# Reshaping a nanobody against SpoIIID

The target was the sporulation transcriptional regulator SpoIIID: MKDYIEERVIEISNYIIETGATVRDAAKVFKVSKSTVHKDVSERLLKINPTLWKEVKKVLEQNKAERHIRGGRATRNKYKAKRQEEINRIKAE

The starting binder was a nanobody: QVQLQESGGGLVQPGGSLRLSCAASGFSISSSSMYWVRQAPEKGLEWVSTIYTFVDPPYYKDSVKGRFTVSRDNAKNTLYLQMNSLKPEDAAQYYCAKNVIILYGGRAEADSRGQGTQVTVSS

A model of the two together, with the target as the first chain:
Amino acid sequence: MKDYIEERVIEISNYIIETGATVRDAAKVFKVSKSTVHKDVSERLLKINPTLWKEVKKVLEQNKAERHIRGGRATRNKYKAKRQEEINRIKAE
Amino acid sequence: QVQLQESGGGLVQPGGSLRLSCAASGFSISSSSMYWVRQAPEKGLEWVSTIYTFVDPPYYKDSVKGRFTVSRDNAKNTLYLQMNSLKPEDAAQYYCAKNVIILYGGRAEADSRGQGTQVTVSS
């Protein structure tokens, strides 16, 4: 059984996984606060689907690691491209 | 009770086009994110596109961007996938789905989906 908040949590989560978005990026897109996104993909998502929570956490941790590099946006774009190459290679196997 | 019925699949040549339809009942497509997913032989479900409830525009897997367009007609409660410039790798059983969860590697888990419609691309 799903409600408005559960639907938003899933949409934000899928968006982050598919795009490599940061919490800040997702907040802008979904027109909610950064704290709302954080709560959605941490506390709420864990209750809704622990497997999806783990996948989102991977993306967000990778985004944090990349913030220490100058040109973080450029690095995120490289990560997104590299992730897509990995997905394509897995499908080819 | 949620029901989805896909149609519009068929056999096309590479470079051809198809328009898939997904008639929904038991819920309003305007209030739920909707997804197109596909399954090739010996593979799991693969995410293709999302049309979100809360944001525009729709989002697509990179390999279909610029070729596929998802849209919906809220009055008819119907979701569409326009597929242009079809390639052999697009051949699959296509499903529309509600409440899809996208996993690492572009796999998908679908809570509700229809029977699917077959798209075959022959060289």
């Amino acid at each position: 059984m799903k409600d408005y908040i559960e639907e938003r949590v899933i949409e934000i989560s899928n968006y982050i996984i598919e795009t490599g978005a940061t919490v800040r990026d997702a907040a802008k897109v979904f027109k909610v606060s950064k704290s709302t996104v954080h709560k959605d993909v941490s506390e709420r998502l864990l209750k809704i689907n622990p497997t999806l929570w783990k996948e989102v956490k991977k993306v967000l941790e990778q985004n944090k690691a990349e913030r220490h590099i100058r040109g973080g946006r450029a690095t995120r774009n490289k990560y997104k491209a590299k992730r897509q190459e990995e997905i394509n290679r897995i499908k080819a196997e | 009770q949620v029901q989805l019925q896909e149609s519009g699949g068929g056999l096309v040549q590479p470079g051809g086009s198809l328009r898939l339809s997904c008639a929904a009942s038991g819920f309003s497509i305007s209030s739920s994110s909707m997804y197109w997913v596909r399954q090739a032989p010996e593979k799991g479900l693969e995410w293709v596109s999302t049309i979100y409830t809360f944001v525009d525009p729709p989002y697509y897997k990179d390999s279909v961007k610029g070729r596929f367009t998802v849209s919906r007609d809220n009055a008819k409660n119907t979701l569409y996938l326009q597929m242009n410039s079809l390639k052999p790798e697009d051949a699959a059983q296509y499903y529309c789905a509600k409440n899809v969860i996208i996993l690492y590697g572009g796999r998908a888990e679908a809570d509700s989906r229809g029977q699917g419609t077959q798209v075959t691309v022959s060289s």

The site was largely helical, mixing polar target residues such as Glu11, Asn14 and Glu18 with hydrophobic ones such as Val29, Phe30 and Leu52. The nanobody met it with all three binding loops, CDR1 to CDR3.

The structures and binding effects described here are model predictions, not experimental findings. Each variant was built on the best design so far, called the template. Numbering is sequential along each chain and follows no antibody scheme.

## 1. Tyr35Ser, Tyr52Asp and Val55Ala

With Tyr35Ser, Tyr52Asp and Val55Ala, predicted affinity fell below that of the starting design, which remained the template. Tyr35 had hydrogen-bonded to target Asn14, Tyr52 had rested against target Glu11 and Tyr15, and Val55 against target Val29 and Phe30. The variant could not be placed reliably, but smaller side chains and a negative charge near Glu11 were plausible liabilities.

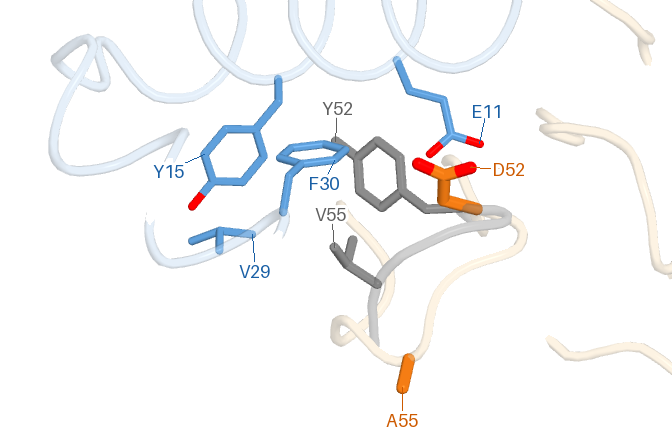
Tyr52Asp and Val55Ala, overlaid on the earlier pose, with old side chains in gray, new ones in orange, and target Glu11, Tyr15, Val29 and Phe30 in blue. Only one of the repeated predictions is pictured each time, with dashes for its possible hydrogen bonds; some don't hold up in repeat predictions, and the text doesn't count them.

## 2. Val55Ala and Tyr104His

For the Val55Ala and Tyr104His variant, modelled binding grew stronger, and both substitutions were kept. In CDR3, Tyr104 had only grazed target Glu55, whereas histidine packed against it and formed backbone and side-chain hydrogen bonds. That may have outweighed the lost contact between CDR2 position 55 and target Val29.

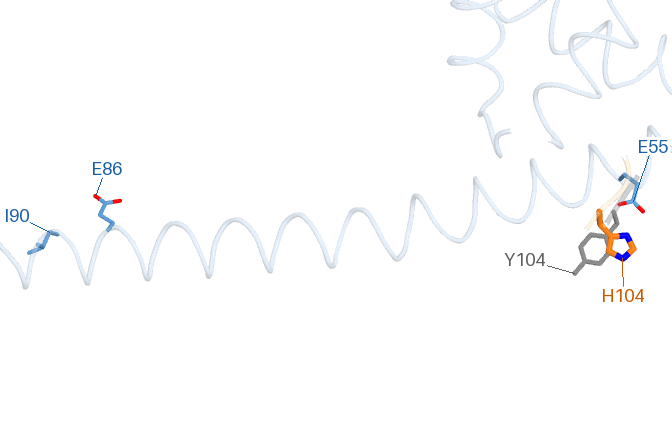
Tyr104His with target Glu55, Glu86 and Ile90.

## 3. Thr50Tyr, Leu103Tyr and His104Tyr

The binder bearing Thr50Tyr, Leu103Tyr and His104Tyr was predicted to outperform the template and replaced it. Position 50 gave up a hydrogen bond to target Glu18, but CDR3 spread across more of the site.

Leu103 had simply leaned on target Glu55. Tyr103 also packed against target Leu52 and hydrogen-bonded to target Asn49, while the restored Tyr104 lay against target Glu55, Tyr79, Arg83 and Glu86. Both tyrosines formed backbone hydrogen bonds to Arg83. Broad rings with polar tips probably suited this mixed surface, though no substitution was tested alone.

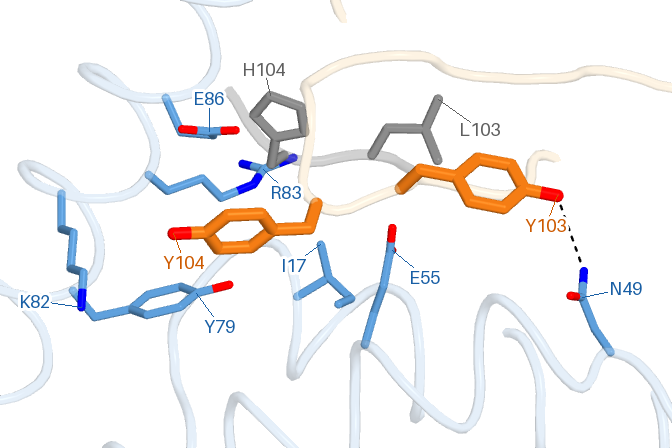
Leu103Tyr and His104Tyr, with the old binder overlaid on the new pose, beside target Asn49, Glu55, Tyr79 and Arg83.

## 4. Ile29Phe and Phe54His

Predicted affinity improved with Ile29Phe and Phe54His, and both were carried forward. Position 29 in CDR1 made no lasting contact before or after. In CDR2, Phe54 had packed against target Tyr4, Glu7, Arg8 and Glu11, whereas histidine only brushed the surface. These thinner contacts did not explain the gain.

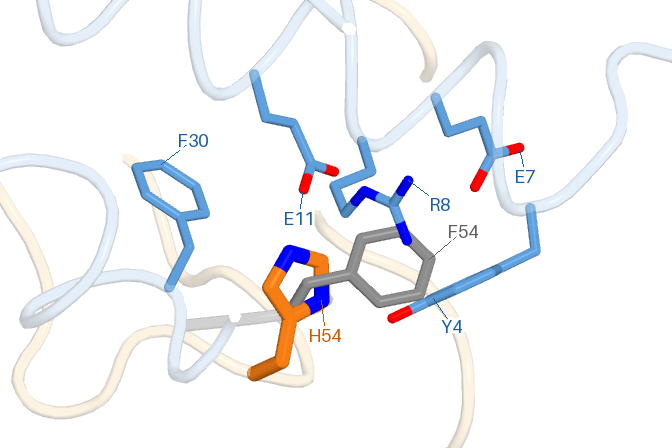
Phe54His with target Tyr4, Glu7, Arg8, Glu11 and Phe30.

## 5. Asn99Arg and Tyr103Ala

For the Asn99Arg and Tyr103Ala variant, computed binding weakened sharply, so the template stood. Asn99 had only skimmed target Lys2 and Glu7, while Tyr103 had engaged target Asn49, Leu52, Glu55 and Arg83. No dependable pose emerged. Losing the ring was a likely cause, although the bulky arginine may also have disturbed CDR3.

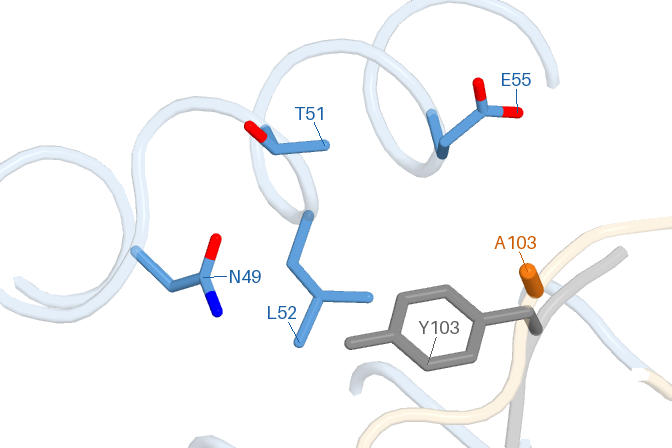
Tyr103Ala with target Asn49, Thr51, Leu52 and Glu55.

## 6. Ala55Tyr, Asn99Asp and Asp111Arg

The binder bearing Ala55Tyr, Asn99Asp and Asp111Arg was predicted to perform like the template and was not adopted. Tyr55 found no stable contact where alanine had grazed target Val29. Asp99 sat near the like-charged target Glu7, and position 111 lost its salt bridge to target Lys2. These apparent drawbacks carried little net cost.

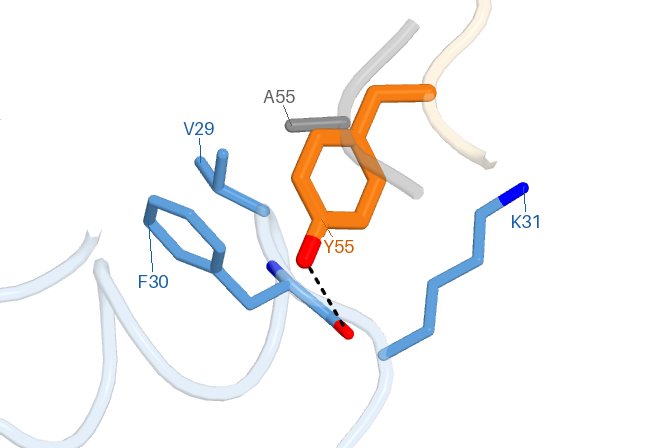
Ala55Tyr with target Val29, Phe30 and Lys31.

## 7. Tyr50Val and Asp111His

Expected affinity rose with Tyr50Val and Asp111His, giving a new template. Tyr50 had lightly touched target Asn14 and Tyr15, and Asp111 had paired with target Lys2. Neither replacement held a steady contact, but binder Ile101 now packed against target Ile10, so the benefit may have been indirect.

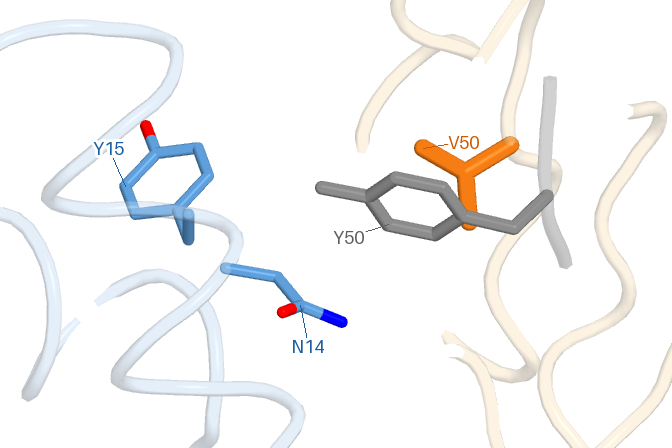
Tyr50Val with target Asn14 and Tyr15.

## 8. Ser33Thr and His54Arg

For the Ser33Thr and His54Arg variant, predicted binding strength held about level, and the template stayed. In CDR1, threonine preserved serine's hydrogen bond to target Glu11 and added packing, as befits a slightly larger hydroxyl side chain. Arg54 traded histidine's packing against target Val29 for glancing contacts with target Phe30 and Lys31. Binder Asp62 gained a salt bridge to target Lys80, while Ile101 left target Ile10.

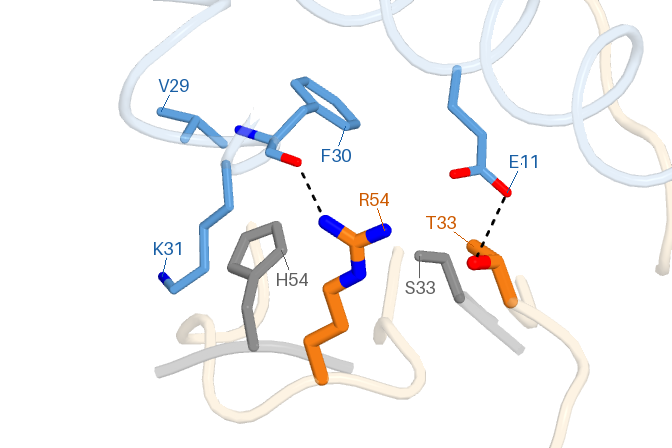
Ser33Thr and His54Arg with target Glu11, Val29, Phe30 and Lys31.

## 9. His54Gly and Tyr104Pro

The binder bearing His54Gly and Tyr104Pro fell far short of the template in the predictions and was dropped. It had no reliable pose. Glycine removed the side chain that had met target Val29. Proline removed the ring of Tyr104, which had contacted target Glu55, Tyr79, Arg83 and Glu86, and its rigid backbone, lacking an amide hydrogen, may have disrupted the loop's hydrogen bonds.

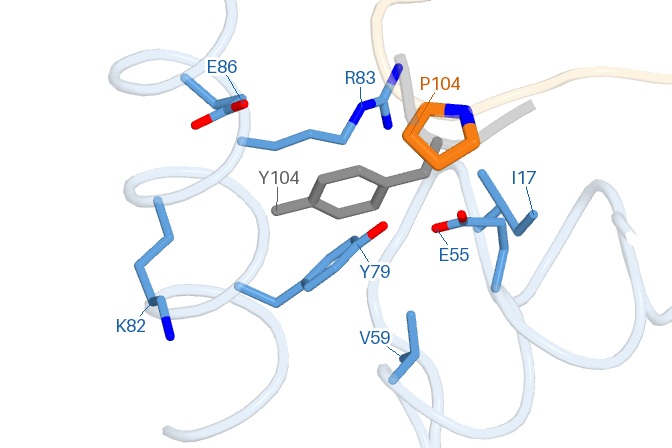
Tyr104Pro with target Glu55, Val59, Tyr79, Arg83 and Glu86.

## 10. Thr53Lys

Predicted affinity was essentially retained with Thr53Lys, which was not kept. Neither residue at this CDR2 position engaged the target steadily. Salt bridges appeared elsewhere, from binder Asp56 and Asp62 to target Lys31 and Lys80 respectively, without evident benefit.

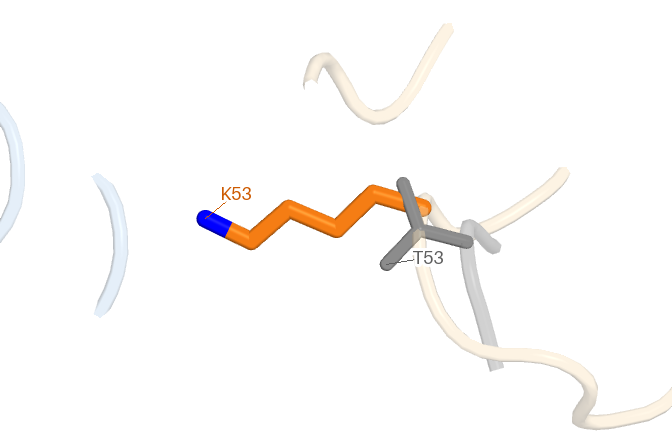
Thr53Lys, with no target residue near enough to draw.

## 11. Ile102Leu and Tyr103Ile

For the Ile102Leu and Tyr103Ile variant, modelled binding strength dropped steeply, and both were discarded. Leu102 kept the backbone hydrogen bond to target Asn14 but lost packing against target Glu18. Ile103 held none of tyrosine's contacts, and neighbouring Tyr104 lost its backbone bond to target Arg83. Hydrophobicity alone seemed insufficient in this stretch of CDR3.

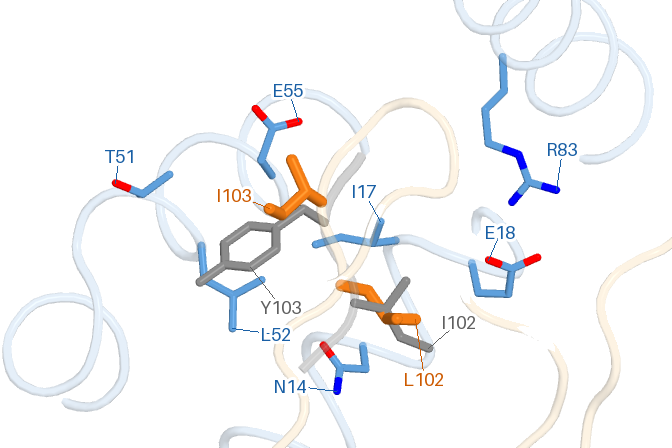
Ile102Leu and Tyr103Ile with target Asn14, Glu18, Leu52, Glu55 and Arg83.

## 12. Ile102Lys and Tyr103Leu

The binder bearing Ile102Lys and Tyr103Leu was predicted to underperform the template by a wide margin and was set aside. It could not be positioned with confidence. A flexible, charged lysine may have fitted poorly where isoleucine had packed against target Asn14 and Glu18, and leucine had no hydroxyl to offer target Asn49.

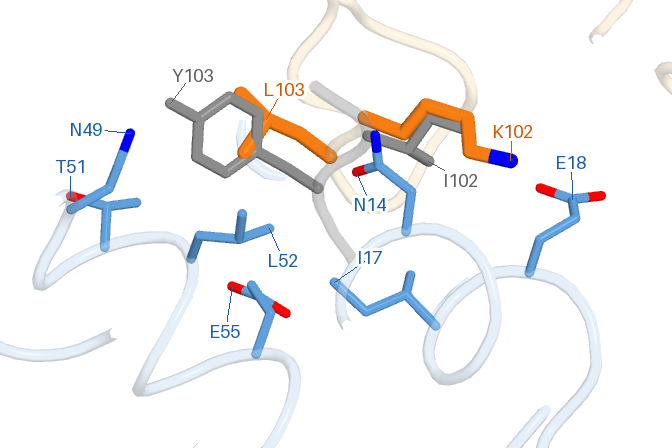
Ile102Lys and Tyr103Leu with target Asn14, Glu18, Asn49, Leu52 and Glu55.

## 13. His54Arg and Tyr104Asn

Computed affinity diminished greatly with His54Arg and Tyr104Asn, leaving the template unchanged. Position 54 shifted from target Val29 to target Arg8, bringing positive charges together. Asn104 kept only the backbone bond to target Glu55, and Tyr103 lost its bond to target Arg83. Since Arg54 had been tolerated in variant 8, the missing ring was the likelier cause.

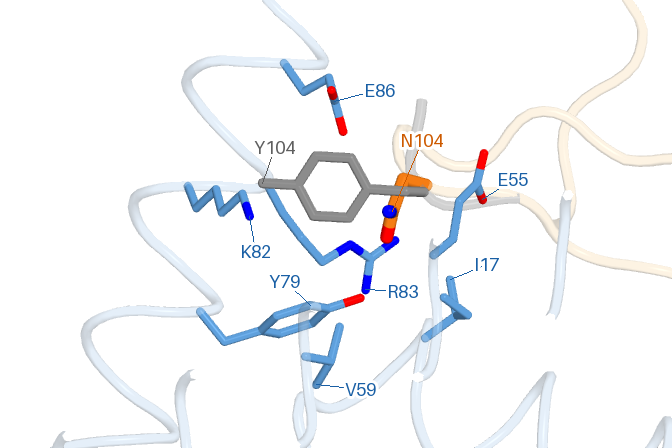
Tyr104Asn with target Glu55, Val59, Tyr79, Arg83 and Glu86.

## 14. Ser33Asn and His54Met

For the Ser33Asn and His54Met variant, predicted binding was far weaker, and neither was retained. Local contacts offered no explanation: Asn33 still hydrogen-bonded to target Glu11, and Met54 touched target Phe30 as well as Val29. However, Tyr103 and Tyr104 both lost their backbone bonds to target Arg83, suggesting a costly shift in pose.

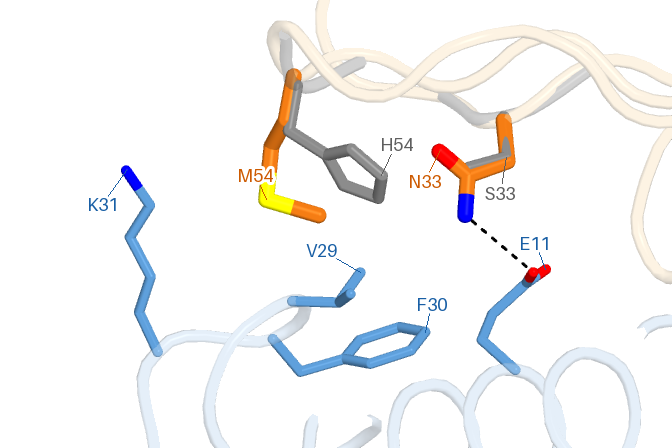
Ser33Asn and His54Met, with the old binder overlaid on the new pose, beside target Glu11, Val29, Phe30 and Lys31.

## 15. Ser33Tyr and Ile102Thr

The binder bearing Ser33Tyr and Ile102Thr trailed far behind the template in predicted binding and was rejected. No trustworthy pose was found. Tyrosine may have crowded the spot where serine had bonded to target Glu11, while threonine offered less nonpolar surface than isoleucine to target Asn14 and Glu18.

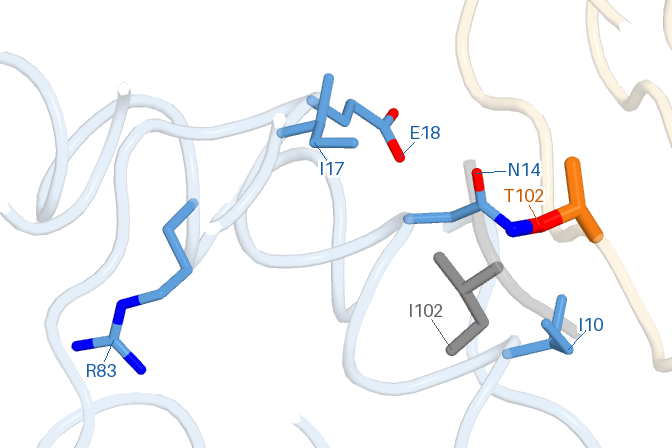
Ile102Thr with target Ile10, Asn14, Ile17, Glu18 and Arg83.

## 16. Ala108Val

Predicted affinity improved with Ala108Val, which was kept. Neither side chain made lasting contact with the target. Elsewhere, framework Trp47 gained a hydrogen bond to target Glu18 and Tyr104 reached target Val59, while Ile101 lost target Ile10. The branched valine may have helped by adjusting the shape of CDR3.

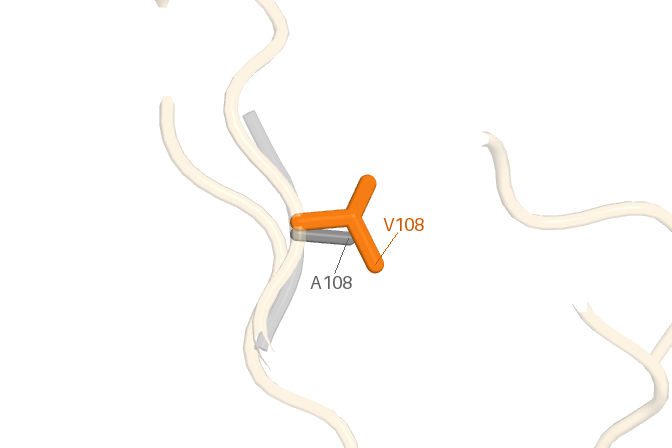
Ala108Val, with no target residue near enough to draw.

## What SpoIIID wants from a binder

Variant 16 was the best design overall: QVQLQESGGGLVQPGGSLRLSCAASGFSFSSSSMYWVRQAPEKGLEWVSVIYTHADPPYYKDSVKGRFTVSRDNAKNTLYLQMNSLKPEDAAQYYCAKNVIIYYGGRVEAHSRGQGTQVTVSS

It carried Ile29Phe, Thr50Val, Phe54His, Val55Ala, Leu103Tyr, Ala108Val and Asp111His. It was predicted to bind far better than the start, with a confidently modelled interface.

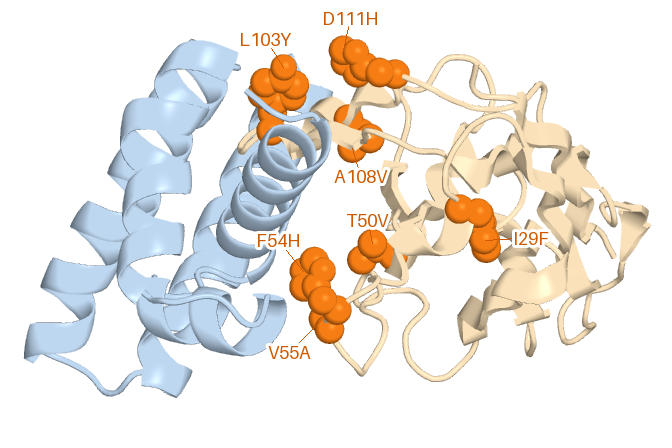
The final complex, with the target in pale blue, the binder in pale orange and side chains that differ from the start as orange spheres.

The predictions favored an interface centred on CDR3. Val100 and Ile102 made backbone hydrogen bonds to target Asn14, and Ile101 covered target Leu52. Tyrosines at 103 and 104 supplied broad packing and backbone bonds to target Arg83. Support came from binder Tyr35 at target Glu11 and Asn14, Trp47 at target Glu18, and Tyr52 and His54 at target Phe30. Binder Asp56 and Lys98 formed salt bridges with target Lys31 and Glu7, respectively.

The predictions also favored a small hydroxyl side chain at binder position 33 and valine at 108, while positions 50, 53, 55 and 111 allowed more freedom. They argued against replacing Ile102 or either tyrosine of the 103–104 pair once it was established, and against losing the bonds to target Arg83. Each of those changes accompanied a large predicted loss, though always in a variant with more than one substitution.